One glutamate gives this site much of its character: a negatively charged side chain on a target helix, close to a strand whose neighboring side chains are mostly greasy. It belongs to a universal stress protein from Haloarculaceae, and the binder is a 72-residue miniprotein. Every structure and every change in binding described here was computed, and nothing was measured. Whether any of these designs really binds is unknown.

Target sequence: MYDTILVPTDGSEVAVRAAREAFDLARATGATVHVVFVVDESASSFLLSGDSMAQVLDALEAEGESAVERALAAAGDVPTETTVVRGMKVSEAIEEYVDRHGIDLVVMGTRGRHGVDHLLGSTTERVLANVGVPTLVVGDDAADEV

Starting binder sequence: MREINLEIKVGDVFLFLKEKEGGYYVLLARSSDPREAERAFARNEGEYLEKGETYEEAKEALFRALDERRAR

Predicted complex (target, then binder):
Amino acid sequence: MYDTILVPTDGSEVAVRAAREAFDLARATGATVHVVFVVDESASSFLLSGDSMAQVLDALEAEGESAVERALAAAGDVPTETTVVRGMKVSEAIEEYVDRHGIDLVVMGTRGRHGVDHLLGSTTERVLANVGVPTLVVGDDAADEV
Amino acid sequence: MREINLEIKVGDVFLFLKEKEGGYYVLLARSSDPREAERAFARNEGEYLEKGETYEEAKEALFRALDERRAR
């Protein structure tokens, strides 16, 4: 059914859970998974303060690479591609990737609010509103423990 | 009680998998606006499609509903 699944990751635990769901689905459908490591360039406006925040960007990239590695541990034999994208708006980077690579399904996590209601994170909300393919949003199981 | 949030936008509808008292439910809300869909989800105001006794049963039903709408 699906040929190509996109899993955006930002290093969060919910993004890792979304990757796990995507790999489970890919095994069931024979799809290829693209794991996209998204570096949020909006931190560069923070860096314009003249601080040596190159180390902060490096840490964010390393944390994201670690999250990708954890997601890839669930990959097994699923054909998988990884890439690094940067953008001032993470949702736009995701939308561009979907268009360029013919993605059939996006699987991503949400930042559901703990103990209040089920508001989506702003990136997820924008992807759901603007991406032209189905988007599976995976909730954060840890948020339900309270 | 744990609430499991899977949701899928397909065309002008959202499909939800929600854990609620006594089971797992697949719901449909007709909206292109994710905030409106989330309100319908939170209020159980969507159209009920299926109930599963387990998470996996409901997940299968969710993807079956997705496949049917994509095939159109």

The glutamate is the target's E21. In the starting model, the binder's K59 formed a salt bridge with it and Y55 a hydrogen bond. Nearby, the binder's first strand lay along the target's strand, with backbone hydrogen bonds from N5, E7 and K9 to G139, V137 and T135. Two binder helices completed the interface. The first reached the target's E125, L128 and A129, and the second reached L25, L136, Y2 and P134. Each trial below altered the parent sequence, meaning the best design so far.

## Trial 1: I8V and F63I

Two greasy residues were trimmed. I8, on the binder's first strand, packed against the target's L136. F63, on the second helix, packed against L25 and L136. With both mutations, predicted affinity decreased, and the parent sequence was kept. The model no longer settled on a clear placement, so the new contacts cannot be read. Both replacements were smaller, which may have left L136 less well covered, but the pair was not separated.

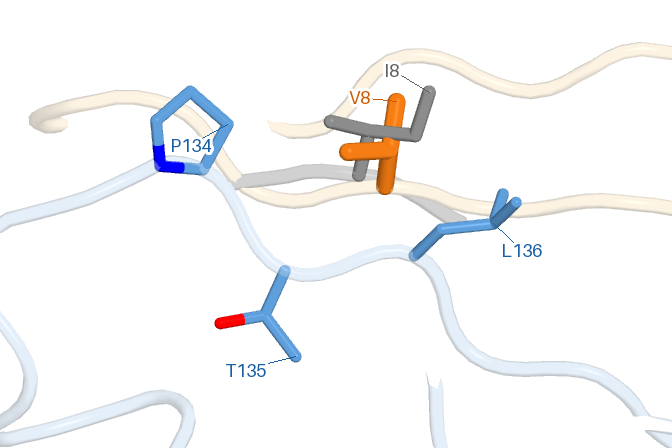
Close-up of I8V near the target's P134, T135 and L136, with the old side chain in gray, the new one in orange and the target's residues in blue. In every panel, a dashed line is a polar contact in that particular model; the text counts only contacts that most of the models share.

## Trial 2: K9R

K9 sat on the first strand, where its side chain packed on the target's L128 and hydrogen-bonded to that residue's backbone. Its own backbone also bonded to T135. Replacing it with arginine left predicted affinity essentially unchanged, and the parent sequence stayed in place. R9 still packed on L128 and now reached the backbone of both L128 and A129, though the backbone bond to T135 was no longer seen. Arginine keeps lysine's positive charge, which probably explains why so little changed.

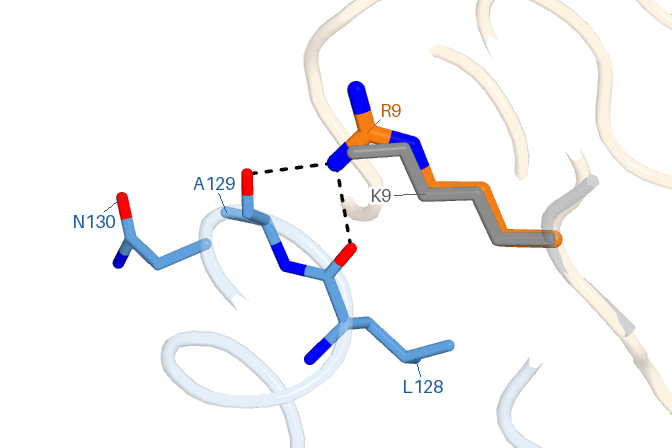
Close-up of K9R beside the target's L128, A129 and N130.

## Trial 3: L62F

L62, on the second helix, had no lasting contact with the target. The mutation put a larger, aromatic side chain there. Predicted affinity stayed about level, so the parent sequence was not replaced. F62 did pack on the target's L136, and I8 gained T135. Meanwhile K9 lost its backbone bond to T135, and L66 lost its packing on P134. The gains and losses may simply have offset one another.

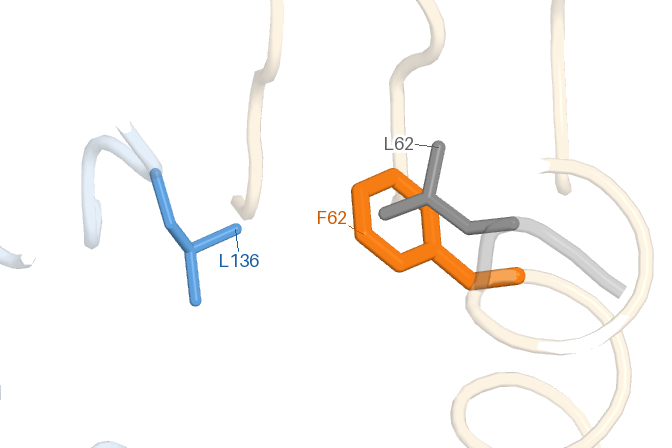
Close-up of L62F beside the target's L136.

## Trial 4: R2H, N5K and F41Y

Three mutations were made together. R2, in the binder's opening loop, packed on the target's D144. N5, on the first strand, shared a backbone hydrogen bond with G139. F41, on the first helix, had no steady target contact. Predicted affinity increased, and all three mutations were carried forward. H2 came only loosely near D141 and A143, and Y41 still had no steady contact. K5 kept the backbone bond and added packing on G139. Its positive charge plausibly suited the acidic loop that follows G139, though the trial cannot divide the credit.

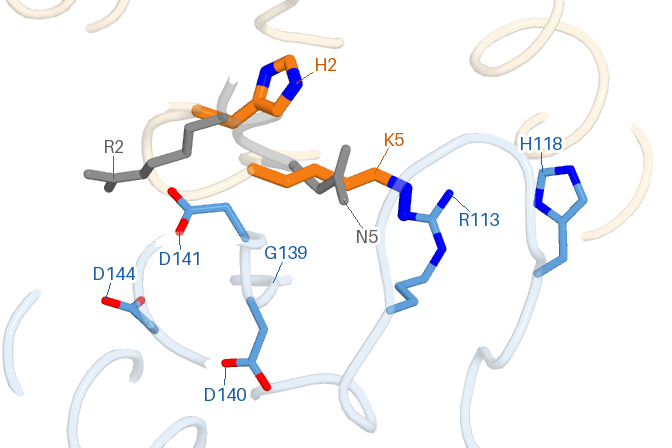
Close-up of N5K and R2H with the target's R113, H118, G139, D140, D141 and D144.

## Trial 5: R39Q and K59S

R39, on the first helix, had no steady contact with the target, whereas K59, on the second, held the salt bridge to E21. Each gave way to an uncharged residue. Predicted affinity fell sharply, and the parent sequence was retained. No dependable placement emerged, so neither new side chain could be assigned contacts. Serine is short and neutral and cannot replace lysine's charge pairing with E21. That is the likelier cause, although R39Q was present too.

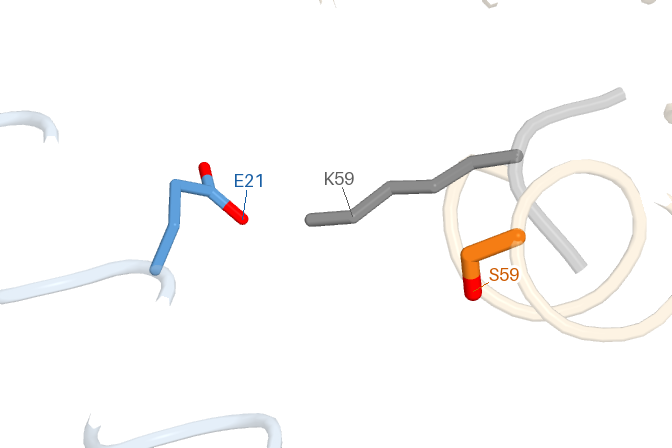
Close-up of K59S beside the target's E21.

## Trial 6: M1F, R35Y and L66V

M1, at the start of the binder, had no steady target contact. R35, on the first helix, packed on the target's E125 and formed a salt bridge with it. L66, on the second helix, packed on Y2 and P134. The three mutations together decreased predicted affinity, and the parent sequence went forward unaltered. F1 still made no steady contact. Y35 packed on E125 but, being uncharged, could not keep the salt bridge, and V66 came only loosely near Y2. Elsewhere I8 gained P134 and T135, and F63 gained Y2, while V10 lost P134 and R70 lost a hydrogen bond to the backbone of the target's M1. The lost charge pairing and the smaller side chain at 66 may both have contributed.

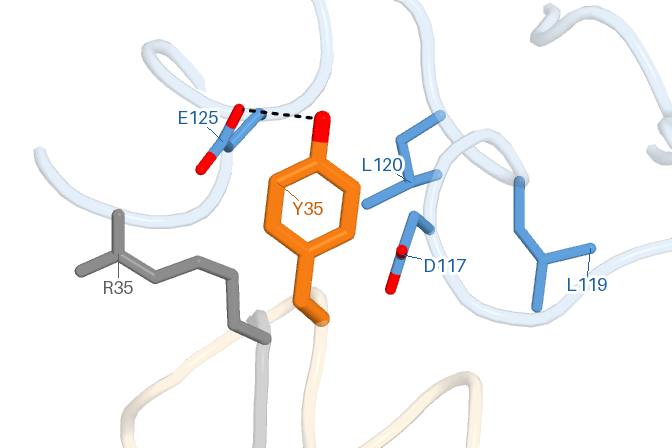
Close-up of R35Y with the target's D117, L119, L120 and E125.

## Trial 7: E3H, L6W and A42Y

This trial enlarged two contact residues and changed a third. E3, in the opening loop, sat loosely near the target's D141. L6, on the first strand, packed on L136 and V138. A42, on the first helix, packed on V116. Despite the added bulk, predicted affinity decreased, and the parent sequence remained the reference.

H3 made a backbone bond to D141 and packed on D144, W6 packed on E21 and L136 but lost V138, and Y42 moved to H118 and D141. The binder's Y41 also gained a hydrogen bond to D141, and F63 gained Y2. Against this, V10 lost P134, F63 lost L136, and the binder's D33 came close to E125, which carries the same charge. Lost greasy contacts may have outweighed the new ones, but no single mutation can be blamed.

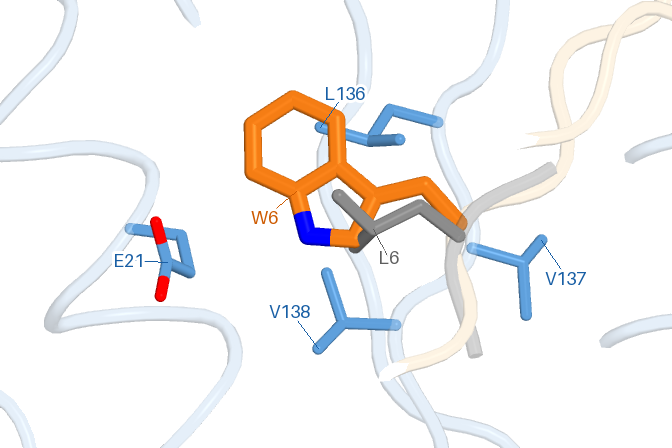
Close-up of L6W with the target's E21, L136, V137 and V138.

## Trial 8: V10I

V10, near the end of the binder's first strand contacts, packed on the target's P134. Isoleucine offered the same greasy character with slightly more bulk. There was no real shift in predicted affinity, and the parent sequence stood. I10 packed on P134 just as V10 had. The likeness of the two side chains probably accounts for the flat result.

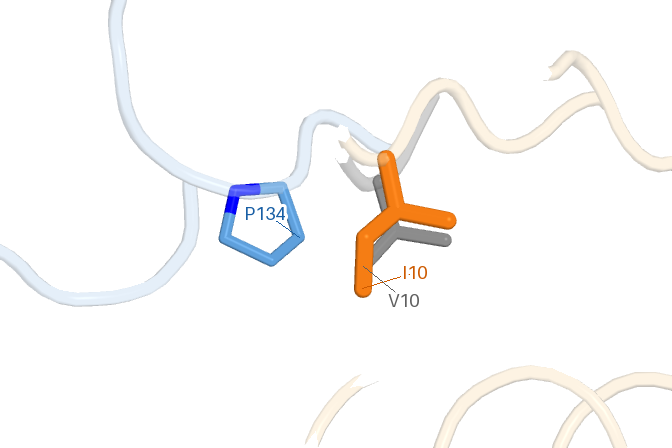
Close-up of V10I beside the target's P134.

## Trial 9: M1H

Here the binder's first residue was changed alone. M1 had no steady target contact. Even so, predicted affinity decreased with histidine in its place, and the mutation was not adopted. H1 made no steady contact either. The one recorded difference lay elsewhere, where F63 lost its packing on the target's L136. That loss fits the weaker prediction, but the contacts do not show how position 1 caused it.

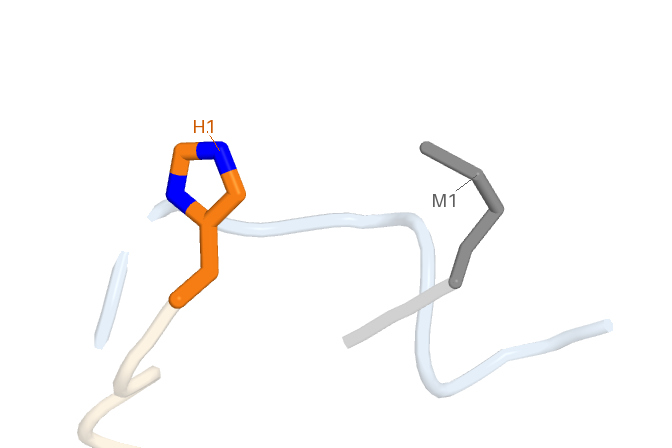
Close-up of M1H, with the old binder laid onto the new pose and no target residue near enough to be drawn.

## Trial 10: E7D

E7, in the middle of the first strand, met the target's V137 through a backbone hydrogen bond. Aspartate kept the negative charge on a shorter side chain. Predicted affinity decreased, and E7 stayed in the parent sequence. D7 retained the same backbone bond, so the local contacts do not explain the result. Farther away, V10 and R70 lost packing on P134, and F63 lost L136. This weaker greasy contact is a possible reason for the drop.

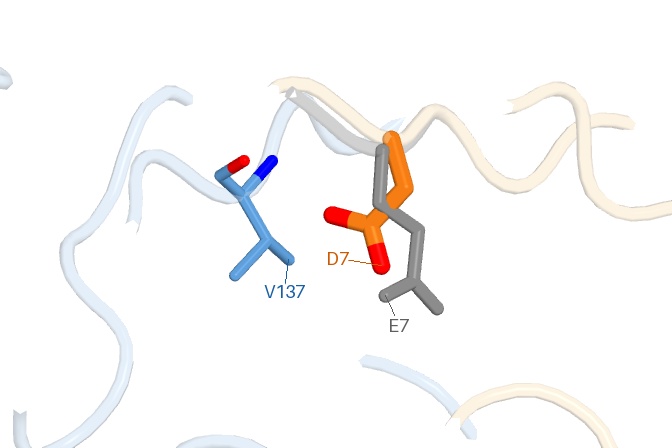
Close-up of E7D beside the target's V137.

## Trial 11: F63S

F63 was now tested by itself. On the second helix, its ring packed on the target's L25 and L136. Serine took its place, and predicted affinity decreased by a large margin, leaving the parent sequence unchanged. The model found no reliable placement for the complex. Serine is small and polar, so it probably could not fill the greasy space between the binder and those two leucines.

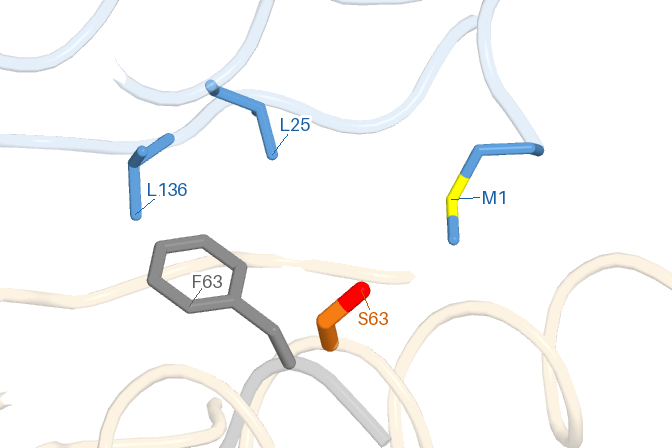
Close-up of F63S with the target's M1, L25 and L136.

## Trial 12: E7D, K59H and F63Y

Three interface positions changed at once. E7 bonded to the target's V137 through its backbone, K59 formed the salt bridge to E21, and F63 packed on L25 and L136. A large drop in predicted affinity followed, and none of the mutations was kept. Again the modelled complex had no trustworthy arrangement. Histidine is less dependably charged than lysine, so a weakened pairing with E21 is one plausible cause. E7D had also lowered the prediction alone, and the effect of F63Y could not be seen here.

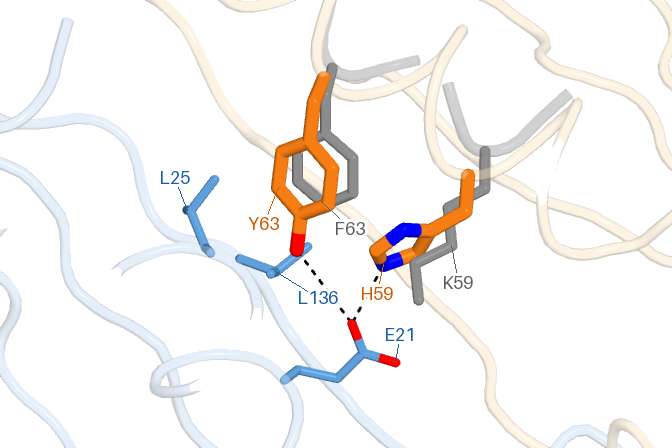
Close-up of F63Y and K59H with the target's E21, L25 and L136.

## Trial 13: M1F and K59L

M1 had no steady target contact, while K59 again supplied the salt bridge to E21. Phenylalanine and leucine replaced them. Predicted affinity decreased steeply, so the parent sequence was kept, and no clear placement could be read for either new residue. Leucine has bulk but no charge to offer E21, which probably mattered. M1F may have added to the loss.

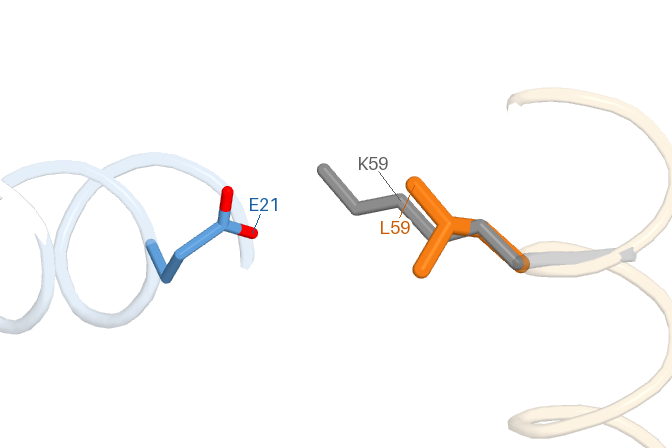
Close-up of K59L near the target's E21, with the variant laid onto the earlier design's pose.

## Trial 14: E3N and F63Y

E3, in the opening loop, came only loosely near the target's D141. F63 packed on L25 and L136. This pair of mutations increased predicted affinity, and both entered the parent sequence. N3 remained loosely near D141. Y63 kept its packing on both leucines and gained a hydrogen bond to E21. Tyrosine's hydroxyl probably helped by adding a polar partner for E21 while the ring stayed in greasy surroundings. E3N also removed a negative charge near an aspartate, so the gain cannot be assigned to Y63 alone.

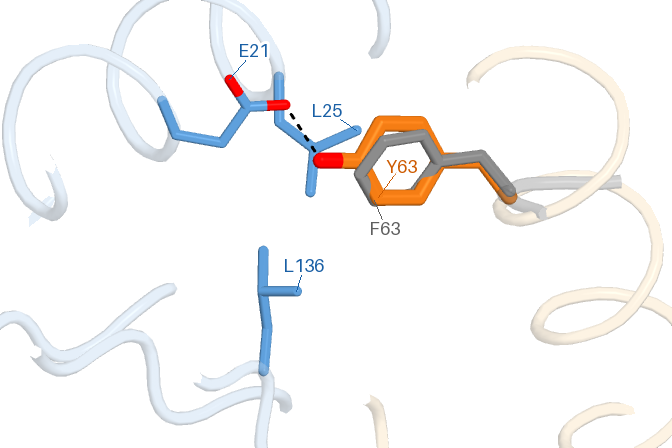
Close-up of F63Y with the target's E21, L25 and L136.

## Trial 15: I8L, K59Y and D67R

I8 packed on the target's L136. K59 both packed on E21 and formed its salt bridge. D67, farther along the second helix, came loosely near M1 and Y2 of the target. With all three replaced, predicted affinity dropped far below that of the parent sequence, which was retained. No contacts could be assigned with any assurance. Tyrosine is neutral, so the loss of lysine's charge opposite E21 is a reasonable suspect, but I8L and D67R were not tested separately.

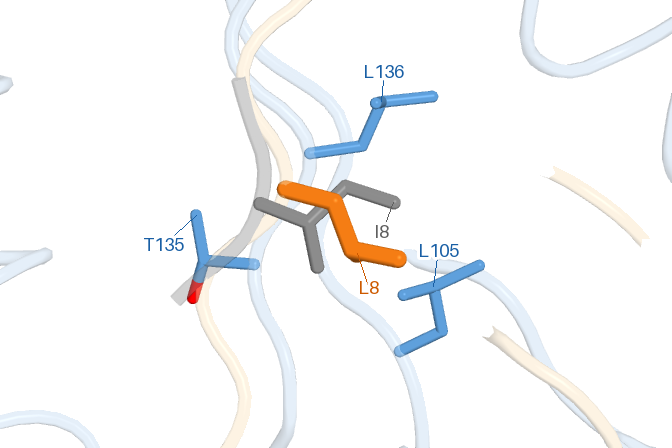
Close-up of I8L with the target's L105, T135 and L136.

## Trial 16: K5M, Y41F and L66V

K5 bonded to the target's G139 through its backbone and packed on it. Y41 had no steady contact, and L66 packed on Y2 and P134. The combined mutations decreased predicted affinity greatly, and the parent sequence continued. M5 kept the backbone bond but packed on A142 instead, F41 remained without steady contact, and V66 came only loosely near Y2. I8 gained P134 and T135. Losing a positive charge beside the acidic loop and greasy bulk at 66 may have hurt, in proportions the trial does not reveal.

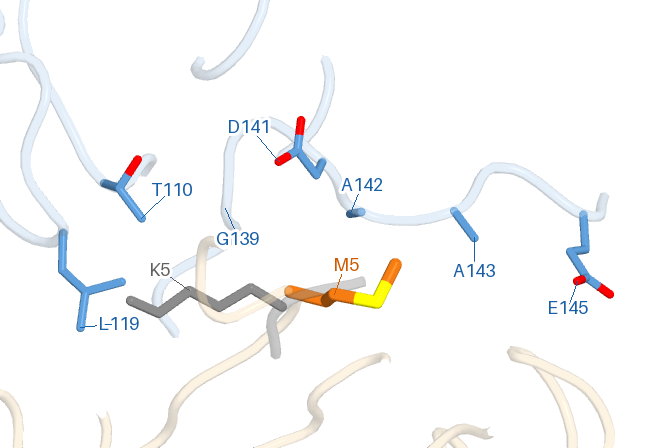
Close-up of K5M with the target's T110, L119, G139, D141, A142, A143 and E145.

## Trial 17: E7L

Position 7 was revisited alone. E7 still met the target's V137 only through its backbone. Leucine exchanged the charge for a greasy side chain, and predicted affinity increased, so L7 joined the parent sequence. The backbone bond survived, and L7 also packed on L128 and V137. Away from the mutation, the side chain of E38 gained a hydrogen bond to the backbone of L119. The likely reason is a simple match, since a greasy side chain suits greasy neighbors better than a charged one.

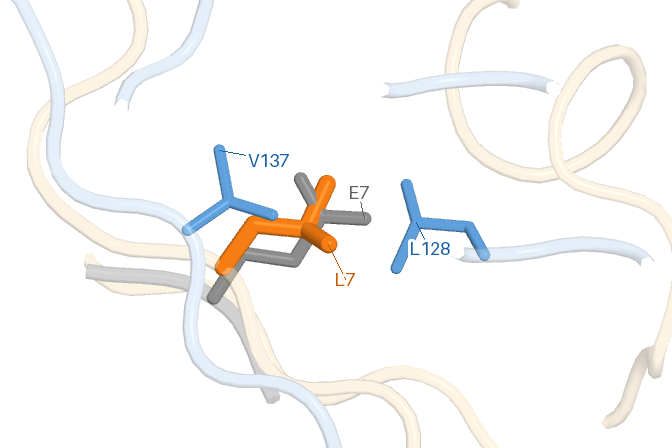
Close-up of E7L with the target's L128 and V137.

## Trial 18: L7E, F14Y and Y63A

L7 packed on the target's L128 and V137 while keeping its backbone bond. F14, on the binder's second strand, also packed on L128. Y63 hydrogen-bonded to E21 and packed on L25 and L136. One mutation restored the earlier glutamate, one added a hydroxyl, and one removed most of a side chain. Predicted affinity decreased severely, and the parent sequence was kept. The complex had no dependable placement. E7 had supported a clear one before, so F14Y, Y63A or the combination probably contributed.

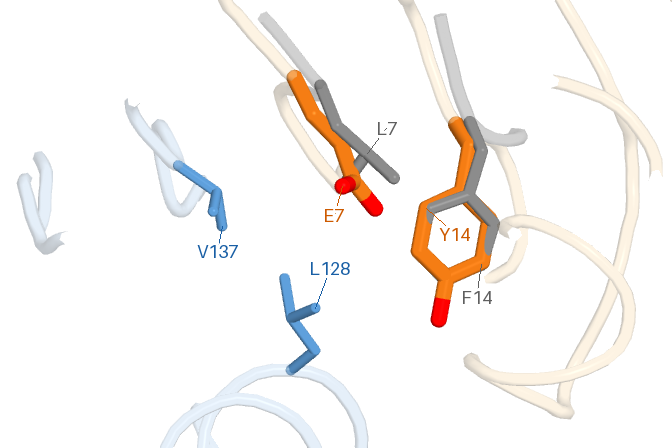
Close-up of L7E and F14Y with the target's L128 and V137.

## Trial 19: E38M

E38, on the first helix, packed on the target's H118 and hydrogen-bonded to the backbone of L119, but it also lay near E125, another negative charge. Methionine replaced it. Predicted affinity increased, and M38 was taken into the design. The new side chain packed on L120. Removing the like charge near E125 while adding a greasy contact probably outweighed the lost hydrogen bond.

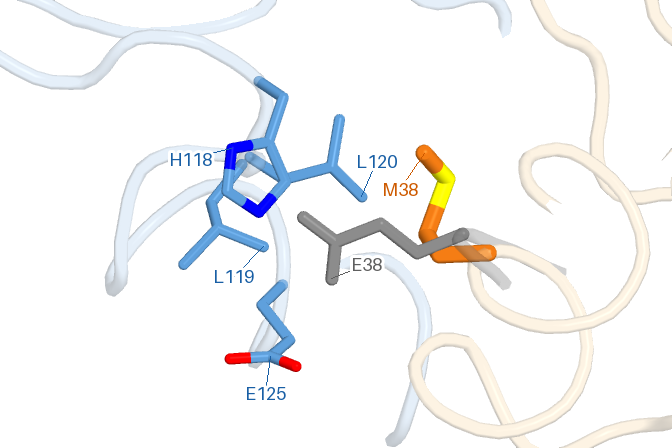
Close-up of E38M with the target's H118, L119, L120 and E125.

## The best design and what this target wants

The design from trial 19 was the best overall, with predicted affinity far above that of the starting binder: MHNIKLLIKVGDVFLFLKEKEGGYYVLLARSSDPREAMRAYARNEGEYLEKGETYEEAKEALYRALDERRAR

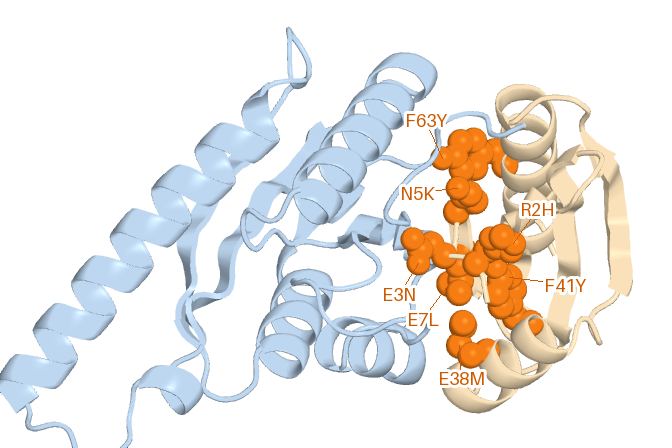
The whole final complex, with the target in pale blue, the binder in pale orange and the side chains that differ from the start as orange spheres.

It differed from the start by R2H, E3N, N5K, E7L, E38M, F41Y and F63Y.

The predictions favor a greasy first strand along the target's L136, V137 and V138. L6, L7 and I8 carry those contacts, and E7L is the clearest single gain. At position 5, lysine is favored beside the acidic loop, where the final model pairs it with E145. That lesson is tentative, because its mutations always came in groups.

Around E21, the predictions favor K59 for its positive charge. Serine, histidine, leucine and tyrosine all accompanied large losses there, though never alone. Position 63 needs a large aromatic side chain against L25 and L136. Serine failed there in isolation, and tyrosine's added bond to E21 is promising but shared its gain with E3N.

On the first helix, a greasy residue at 38 is favored over a negative charge near E125, and R35 is worth keeping for its opposite charge. On the second helix, L66 is favored over valine against Y2 and P134, again from combined trials only. Extra bulk brought no gain at 10 or 62, and arginine merely matched lysine at 9.

What to avoid, then, is a neutral residue facing E21, a small one facing L25 and L136, and a negative charge set beside E125 or against the greasy strand.